Interviewer: What chemical problem does this site on the carrier domain-containing protein from Kitasatospora phosalacinea pose?

Designer: It combines arginine-bearing helices with polar loops near both ends of the chain. A binder has to accommodate charges and replace the water around exposed backbone. The structures and outcomes here all come from prediction, with no binding measured.

Interviewer: The target sequence is: MPTTTPHEARTRLLAWVEANANAPADSTSPLVGTHAVLDSLALISLTLLIEELRGRAIDPEDYADLDRFSSVDNILRHYFTTDEQSDGAPGARA

The starting antibody Fv, numbered sequentially along each chain, is: VH: QVQLQESGPGLVAPSQSLSITCTVSGFSLTSYGVNWVRQPPGKGLEWLGMIDYDGDTHYNSALKSRLSISKDNSKSQVFLKMNSLHTDDTARYYCARSNSTPLDYWGQGTTLTVSS VL: DIVLTQSPASLSASVGETVTITCRASGNLDGFVAWYQQKQGKSPQLLVYYANDLADGVPSRFSGSGSGTQYSLKINSLQPEDFGSYYCQHSYDYPYTFGGGTKLEIK

Modelled complex:
């Protein structure tokens, strides 16, 4: 599977959100919650795109905290800048 | 405990080839990428390339024709090869782990001197 | 390739002063910038990733900021251990590149 750069991931995620949102959207637009620009089915489809871009499944435990999916920016922060660890593999970067 | 350690020949002649080994511990090469960075004496850092967790490689554009990065996941080793050495290749060579994008752990580096 | 231009190339400051180092990119980086500190004779150490997130164990007097093509590292209330060289680096696209570095010296 090809390795996706942060640039490519951002481009693909934004294009998808813009095409599937019920209002004009940008990288900060809310994807979850009361003011979300995506409905529930669209959000599920977005998680499949995230898995495609990162080349591996989202950890099921990540769904306990939807903040990770709250905007394109938060998706990039949590899935394309560092590996998220639940047990404290902090390293120099966290 | 995450550690990286470089091992290389120290001194080589011009036109020869360089082979440096990065031995890692405390993490799996199937989960993290490893990058090579060099620093000539008194100068800044130069990214040479990397091998990702899945084995894909990427290289510095100016050096690509002379570089090859490979790994052995079972031995926890990453290899840097550079052909056709010049005196300008004299530098300290580092390997560093990428945790997605930042380089979070670095080896102490090994010095390569290219001299006749 | 995206070129990173750091300024200043060198800087003299006293303990207790606040300094700012800048990194300008030839193309948009969307915050995919890291900062490294290198003390003389030592390996670089990660300070900041994703433009403004501090690595574990980095004192809060360090802060990163910026977006697009302009990024900065700020060091409040300099301490003796902060003198050394600082590098920005991007990871937005391949190839990755470093800035030319900033040497921070005691005045």
């Amino acid at each position: 599977m090809p390795t996706t750069t942060p640039h490519e991931a951002r481009t693909r995620l934004l294009a998808w959100v813009e095409a599937n949102a019920n209002a004009p959207a940008d990288s900060t637009s809310p994807l979850v919650g009361t003011h979300a620009v995506l409905d529930s089915l669209a959000l599920i489809s977005l998680t499949l795109l995230i898995e495609e871009l990162r080349g591996r499944a989202i950890d099921p435990e990540d769904y306990a905290d939807l903040d990770r999916f709250s905007s394109v920016d938060n998706i990039l922060r949590h899935y394309f800048t560092t590996d998220e660890q639940s047990d404290g593999a902090p390293g120099a970067r966290a | 405990q995450v550690q990286l350690q470089e091992s290389g020949p120290g001194l080589v002649a011009p036109s020869q080839s360089l082979s440096i080994t990065c031995t890692v511990s405390g993490f799996s090469l199937t989960s993290y990428g490893v990058n090579w960075v060099r620093q000539p004496p008194g100068k800044g850092l130069e990214w040479l390339g990397m091998i990702d967790y899945d084995g894909d490689t990427h290289y510095n554009s100016a050096l690509k024709s002379r570089l090859s990065i490979s790994k052995d996941n079972s031995k926890s080793q990453v290899f840097l090869k550079m052909n056709s050495l010049h005196t300008d290749d004299t530098a300290r060579y580092y390997c560093a782990r990428s945790n997605s994008t930042p380089l979070d752990y670095w080896g102490q580096g090994t010095t390569l001197t290219v001299s006749s | 390739d995206i070129v990173l231009t750091q300024s200043p190339a060198s800087l003299s400051a006293s303990v207790g002063e606040t300094v700012t180092i800048t990194c300008r990119a030839s193309g948009n980086l969307d915050g995919f910038v890291a900062w490294y500190q290198q003390k003389q004779g030592k390996s670089p150490q990660l300070l900041v990733y994703y433009a403004n997130d501090l690595a574990d164990g980095v004192p809060s007097r360090f802060s990163g900021s910026g977006s697009g093509t302009q990024y900065s590292l700020k060091i409040n209330s300099l301490q003796p251990e902060d003198f050394g060289s600082y590098y920005c680096q991007h990871s937005y696209d391949y190839p990755y590149t470093f800035g030319g570095g900033t040497k921070l010296e005691i005045k």

What does light-chain D93S do?

Designer: The calculation disfavors it. In CDR-L3, D93 hydrogen-bonds to target T5 and H7, and with serine the variant has no reliable pose. Serine may be too short, or miss the carboxylate's charge.

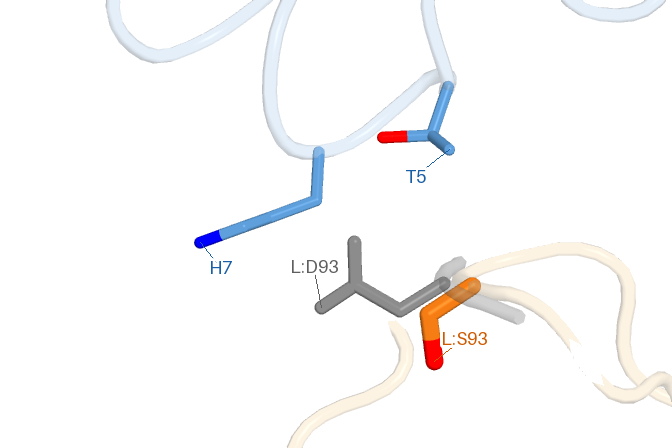
Light-chain D93S beside target T5 and H7, with the old side chain gray, the new one orange and target residues blue. Dashes in these pictures mark polar contacts in a single prediction; some don't hold up in repeat predictions, and the text doesn't count them.

Interviewer: And heavy-chain S98L with S100L?

Designer: The pair is predicted to be deleterious. In CDR-H3, S98 has no stable target contact, while S100 hydrogen-bonds to the target's F80 backbone and rests against T81. Leucine cannot offer that side-chain bond, but the pose becomes uncertain and the swaps cannot be separated.

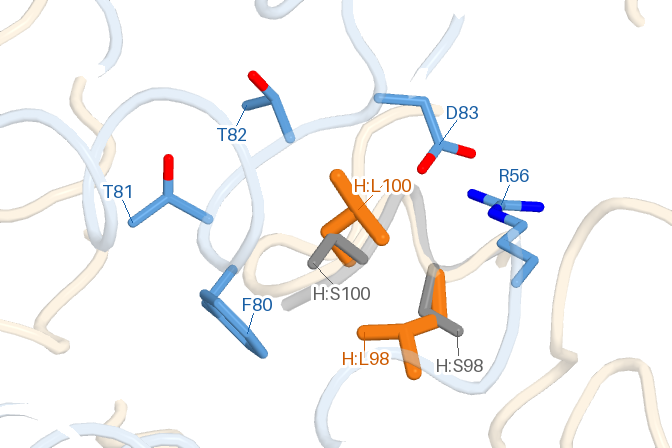
Heavy-chain S98L and S100L, overlaid on the earlier pose near target F80 through D83.

Interviewer: What about light-chain Y49D?

Designer: The modelled interface deteriorates. This framework tyrosine lies against target T82 and R93. Aspartate yields no dependable pose, suggesting that a possible arginine pairing cannot replace tyrosine's broad surface.

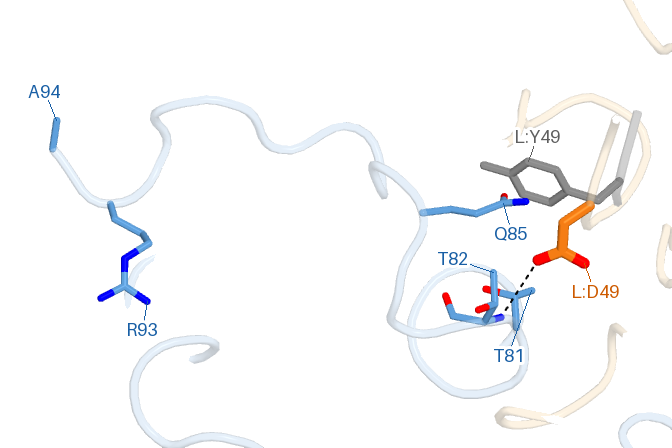
Light-chain Y49D near target T81, T82 and R93.

Interviewer: How does light-chain F32Y fare?

Designer: Predicted affinity decreases. The CDR-L1 phenylalanine touches target P6 and T81. The variant cannot be placed with confidence; perhaps the added hydroxyl lacks room or a partner.

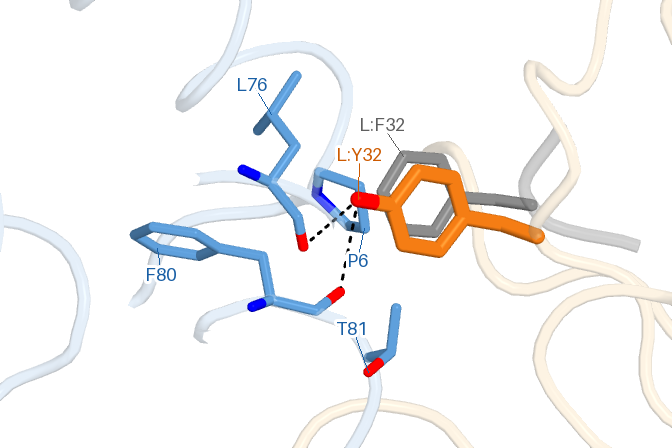
Light-chain F32Y with target P6, L76, F80 and T81.

Interviewer: And heavy-chain P102T?

Designer: Predicted affinity increases, and this becomes the working design. The CDR-H3 proline rests on target T82, whereas threonine makes a backbone-to-backbone hydrogen bond with target T81. Proline has no amide hydrogen to donate, which may explain the gain. Heavy-chain T101 also gains a bond to the target's F80 backbone, and heavy-chain Y53 reaches target R56.

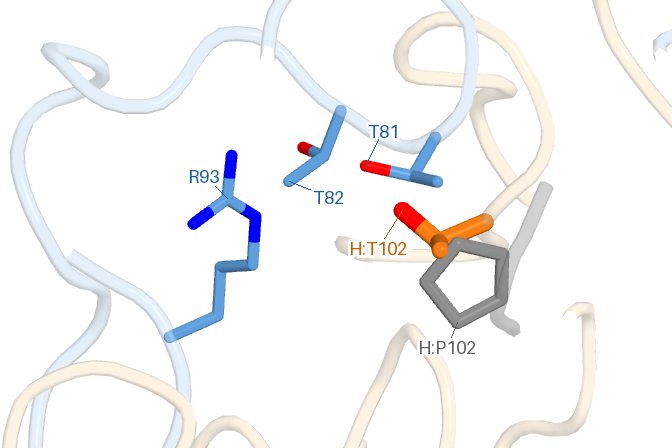
Heavy-chain P102T beside target T81 and T82.

Interviewer: What happens with heavy-chain D52S and light-chain Y50F?

Designer: The calculation strongly disfavors them. Heavy-chain D52, in CDR-H2, hydrogen-bonds to target T3, and light-chain Y50, in CDR-L2, lies against target R77 and T81. Both swaps trim polar groups, and with no trustworthy pose, either could be responsible.

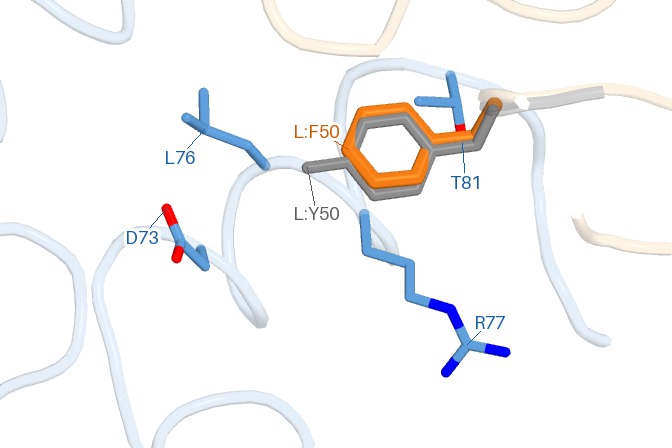
Light-chain Y50F, overlaid on the earlier pose near target R77 and T81.

Interviewer: And heavy-chain D54E with light-chain D53P?

Designer: Predicted affinity falls sharply, and no clear pose emerges. Heavy-chain D54 only grazes the target's N-terminus, but light-chain D53 forms a salt bridge with target R77. Proline removes that charge and constrains CDR-L2, making it the likelier cause, though it is not isolated.

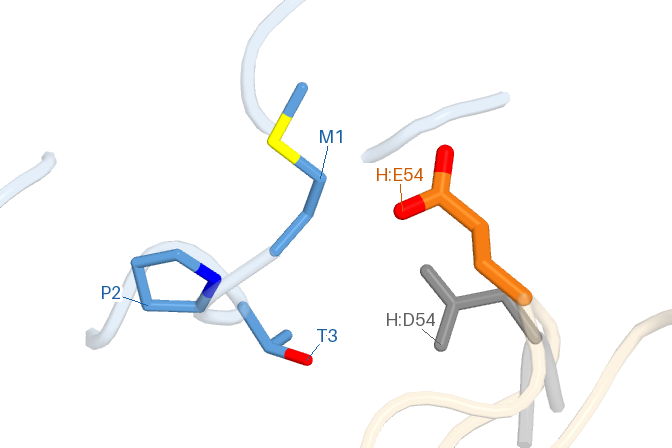
Heavy-chain D54E near target M1, P2 and T3.

Interviewer: What about heavy-chain L103I with light-chain Y92W?

Designer: The modelled interface improves, so both join the working design. Neither residue at heavy-chain 103 steadily touches the target. Light-chain W92 keeps tyrosine's contacts with target P6 and H7, including the backbone bond to H7, and adds R10. The larger ring plausibly helps, although credit belongs to the pair. Heavy-chain Y53, N99 and S100 each give up a contact.

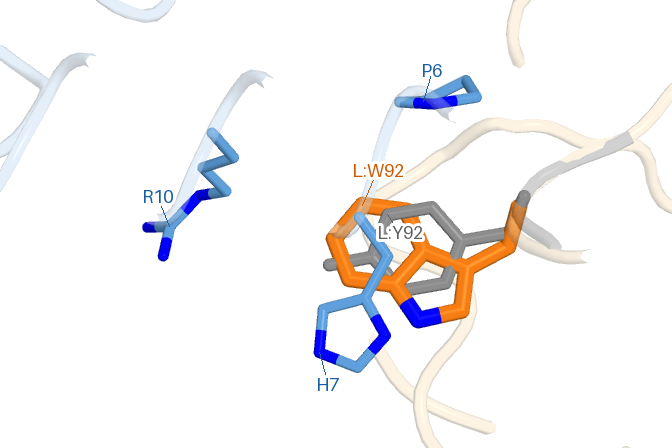
Light-chain Y92W with target P6, H7 and R10.

Interviewer: And heavy-chain D56W with D104N?

Designer: This variant is disfavored by the calculation. In CDR-H2, D56 skims target P2, while tryptophan lies against M1 and P2. In CDR-H3, residue 104 trades target P90 for a glancing touch on E84. The pose moves, and heavy-chain N99 and S100 lose contacts with target D83 and T82, which may outweigh the new packing.

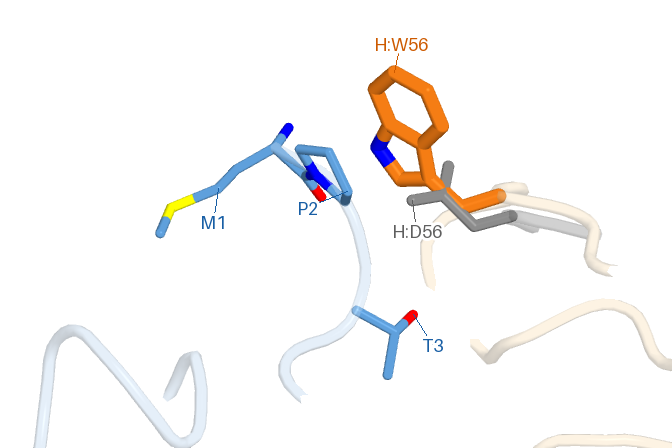
Heavy-chain D56W beside target M1, P2 and T3.

Interviewer: What does light-chain Y50R do?

Designer: It is predicted to be highly deleterious. Arginine keeps target T81 but loses R77, possibly through charge repulsion. Heavy-chain T102 gains a hydrogen bond to target T82, but heavy-chain N99, T101 and T102 all lose bonds to the target's backbone.

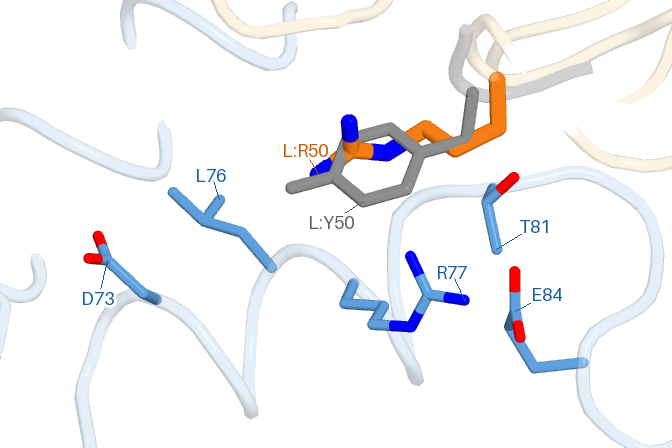
Light-chain Y50R near target R77 and T81.

Interviewer: And light-chain W92D?

Designer: The modelled interface deteriorates badly, leaving no credible pose. Aspartate might seem to suit target R10, but it cannot cover P6, H7 and R10 as tryptophan does. Aromatic surface appears to matter more here than opposite charge.

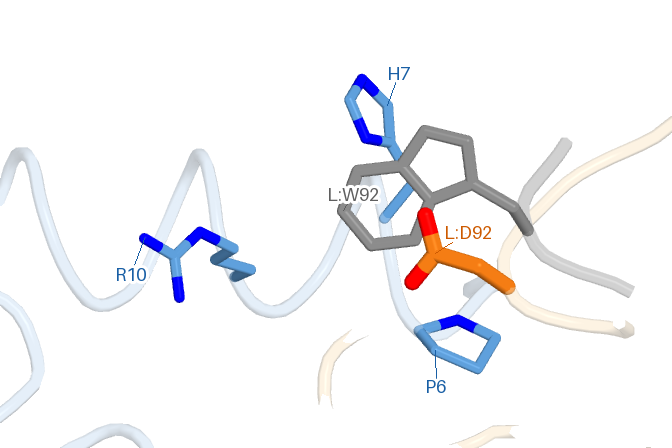
Light-chain W92D with target P6, H7 and R10.

Interviewer: How about heavy-chain S100G with T102Y?

Designer: Predicted affinity drops. Glycine exchanges serine's contact with target T82 for a backbone bond to D83. Tyrosine touches target T81 but loses threonine's hydrogen bonds there, and heavy-chain T101 loses its bond to target F80. New packing elsewhere apparently does not compensate.

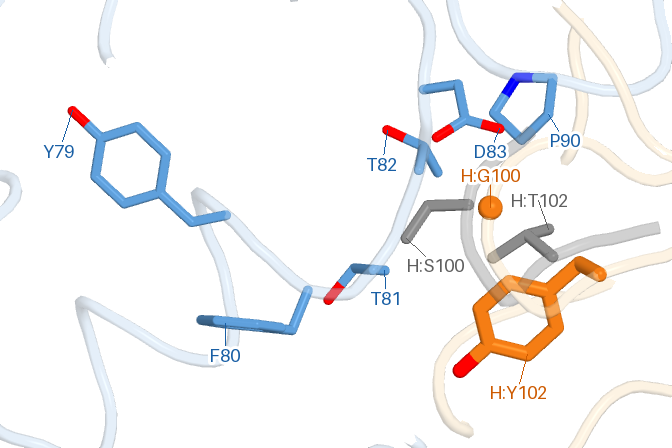
Heavy-chain S100G and T102Y near target F80 through D83.

Interviewer: And heavy-chain N99Y with light-chain Y94K?

Designer: Together they are heavily disfavored by the calculation. Heavy-chain Y99 touches target R56, T82 and D83, but lacks asparagine's bond to the D83 backbone. In CDR-L3, lysine only brushes target T5, where tyrosine packs. Either loss could contribute.

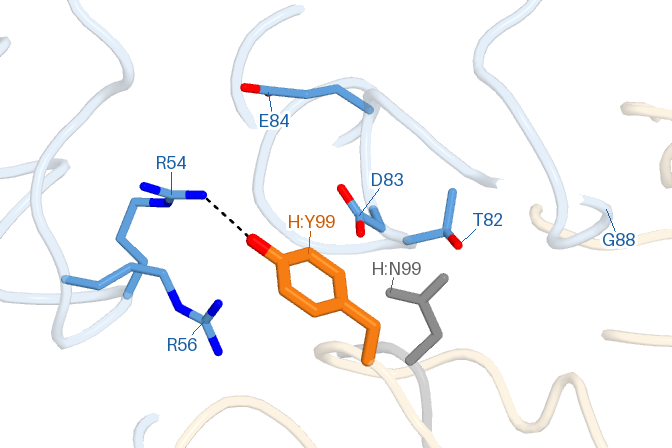
Heavy-chain N99Y near target R56, T82 and D83.

Interviewer: What about light-chain Y49F?

Designer: The swap is predicted to be deleterious. In the working design, tyrosine touches target T82 and P90, whereas phenylalanine keeps only T82. With the aspartate result, this suggests that both ring and hydroxyl matter.

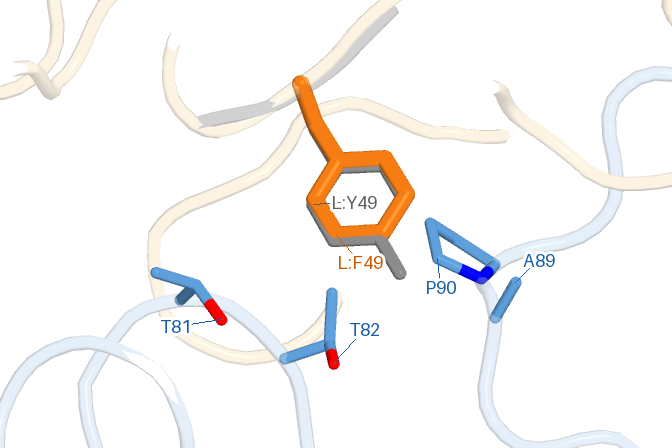
Light-chain Y49F near target T82 and P90.

Interviewer: And light-chain Y94G?

Designer: Predicted affinity decreases, although heavy-chain Y53 regains target R56. Glycine, like lysine, hardly reaches target T5, so the ring's packing probably counts.

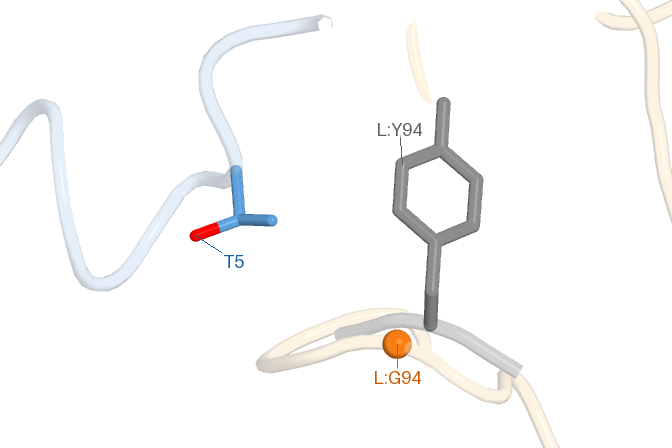
Light-chain Y94G beside target T5.

Interviewer: What does heavy-chain S98L do alone?

Designer: It is predicted to be beneficial and enters the working design. Neither side chain has a lasting target contact, so the contacts do not explain it; leucine might support the shape of CDR-H3. This casts suspicion on heavy-chain S100L in the earlier pair, though the background has since changed.

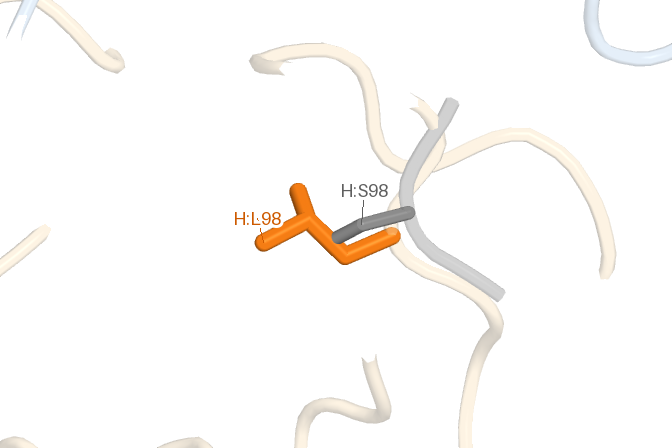
Heavy-chain S98L, with no target residue close enough to be drawn.

Interviewer: And heavy-chain D104E with light-chain Y49F?

Designer: The modelled interface deteriorates. Glutamate loses aspartate's contact with target P90 and finds no steady replacement. Phenylalanine keeps target T81 and T82 but also loses P90, and the pose shifts. Since the light-chain swap is already disfavored alone, glutamate's share is unclear.

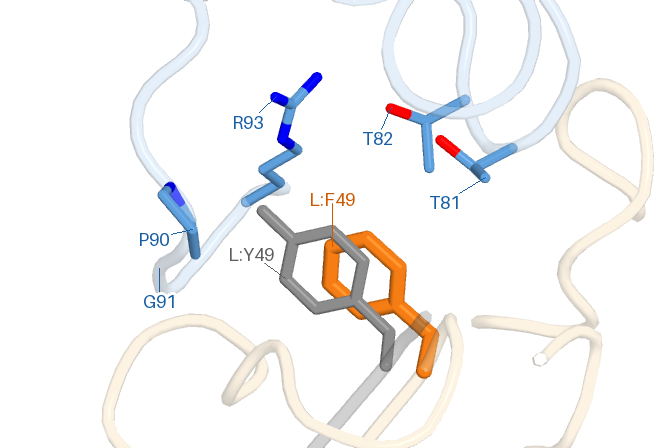
Light-chain Y49F near target T81, T82 and P90.

Interviewer: Which design comes out best overall?

Designer: The one carrying heavy-chain S98L, P102T and L103I with light-chain Y92W. The calculation favors it far above the start, and its predicted interface is confident.

Its sequence is: VH: QVQLQESGPGLVAPSQSLSITCTVSGFSLTSYGVNWVRQPPGKGLEWLGMIDYDGDTHYNSALKSRLSISKDNSKSQVFLKMNSLHTDDTARYYCARLNSTTIDYWGQGTTLTVSS VL: DIVLTQSPASLSASVGETVTITCRASGNLDGFVAWYQQKQGKSPQLLVYYANDLADGVPSRFSGSGSGTQYSLKINSLQPEDFGSYYCQHSWDYPYTFGGGTKLEIK

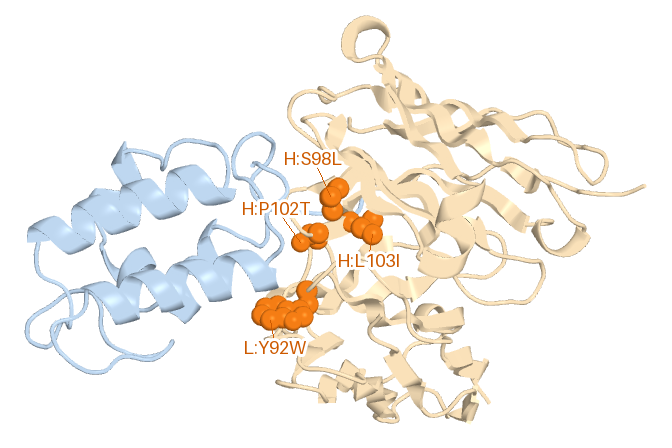
The final complex, with the target pale blue, the binder pale orange and side chains that differ from the start as orange spheres.

Interviewer: So what does this target want from a binder?

Designer: The predictions favor a CDR-H3 that hydrogen-bonds to the target backbone from F80 to D83, using small polar residues at heavy-chain 99 to 102, notably threonine over proline at 102. Behind these, leucine is preferred to serine at heavy-chain 98.

They also favor light-chain aromatics: F32 and W92 around target P6, Y94 on target T5, Y50 against target R77 and T81, and Y49 reaching target T82 and P90. Light-chain aspartates supply polar anchors, with D93 bonding to target T5 and H7, D53 pairing with target R77, and D30, never varied, pairing with target R10.

On these predictions, avoid replacing those rings with charged or tiny residues, adding a hydroxyl at light-chain 32 or removing one at 49, and trading CDR-H3 hydrogen bonds for bulk.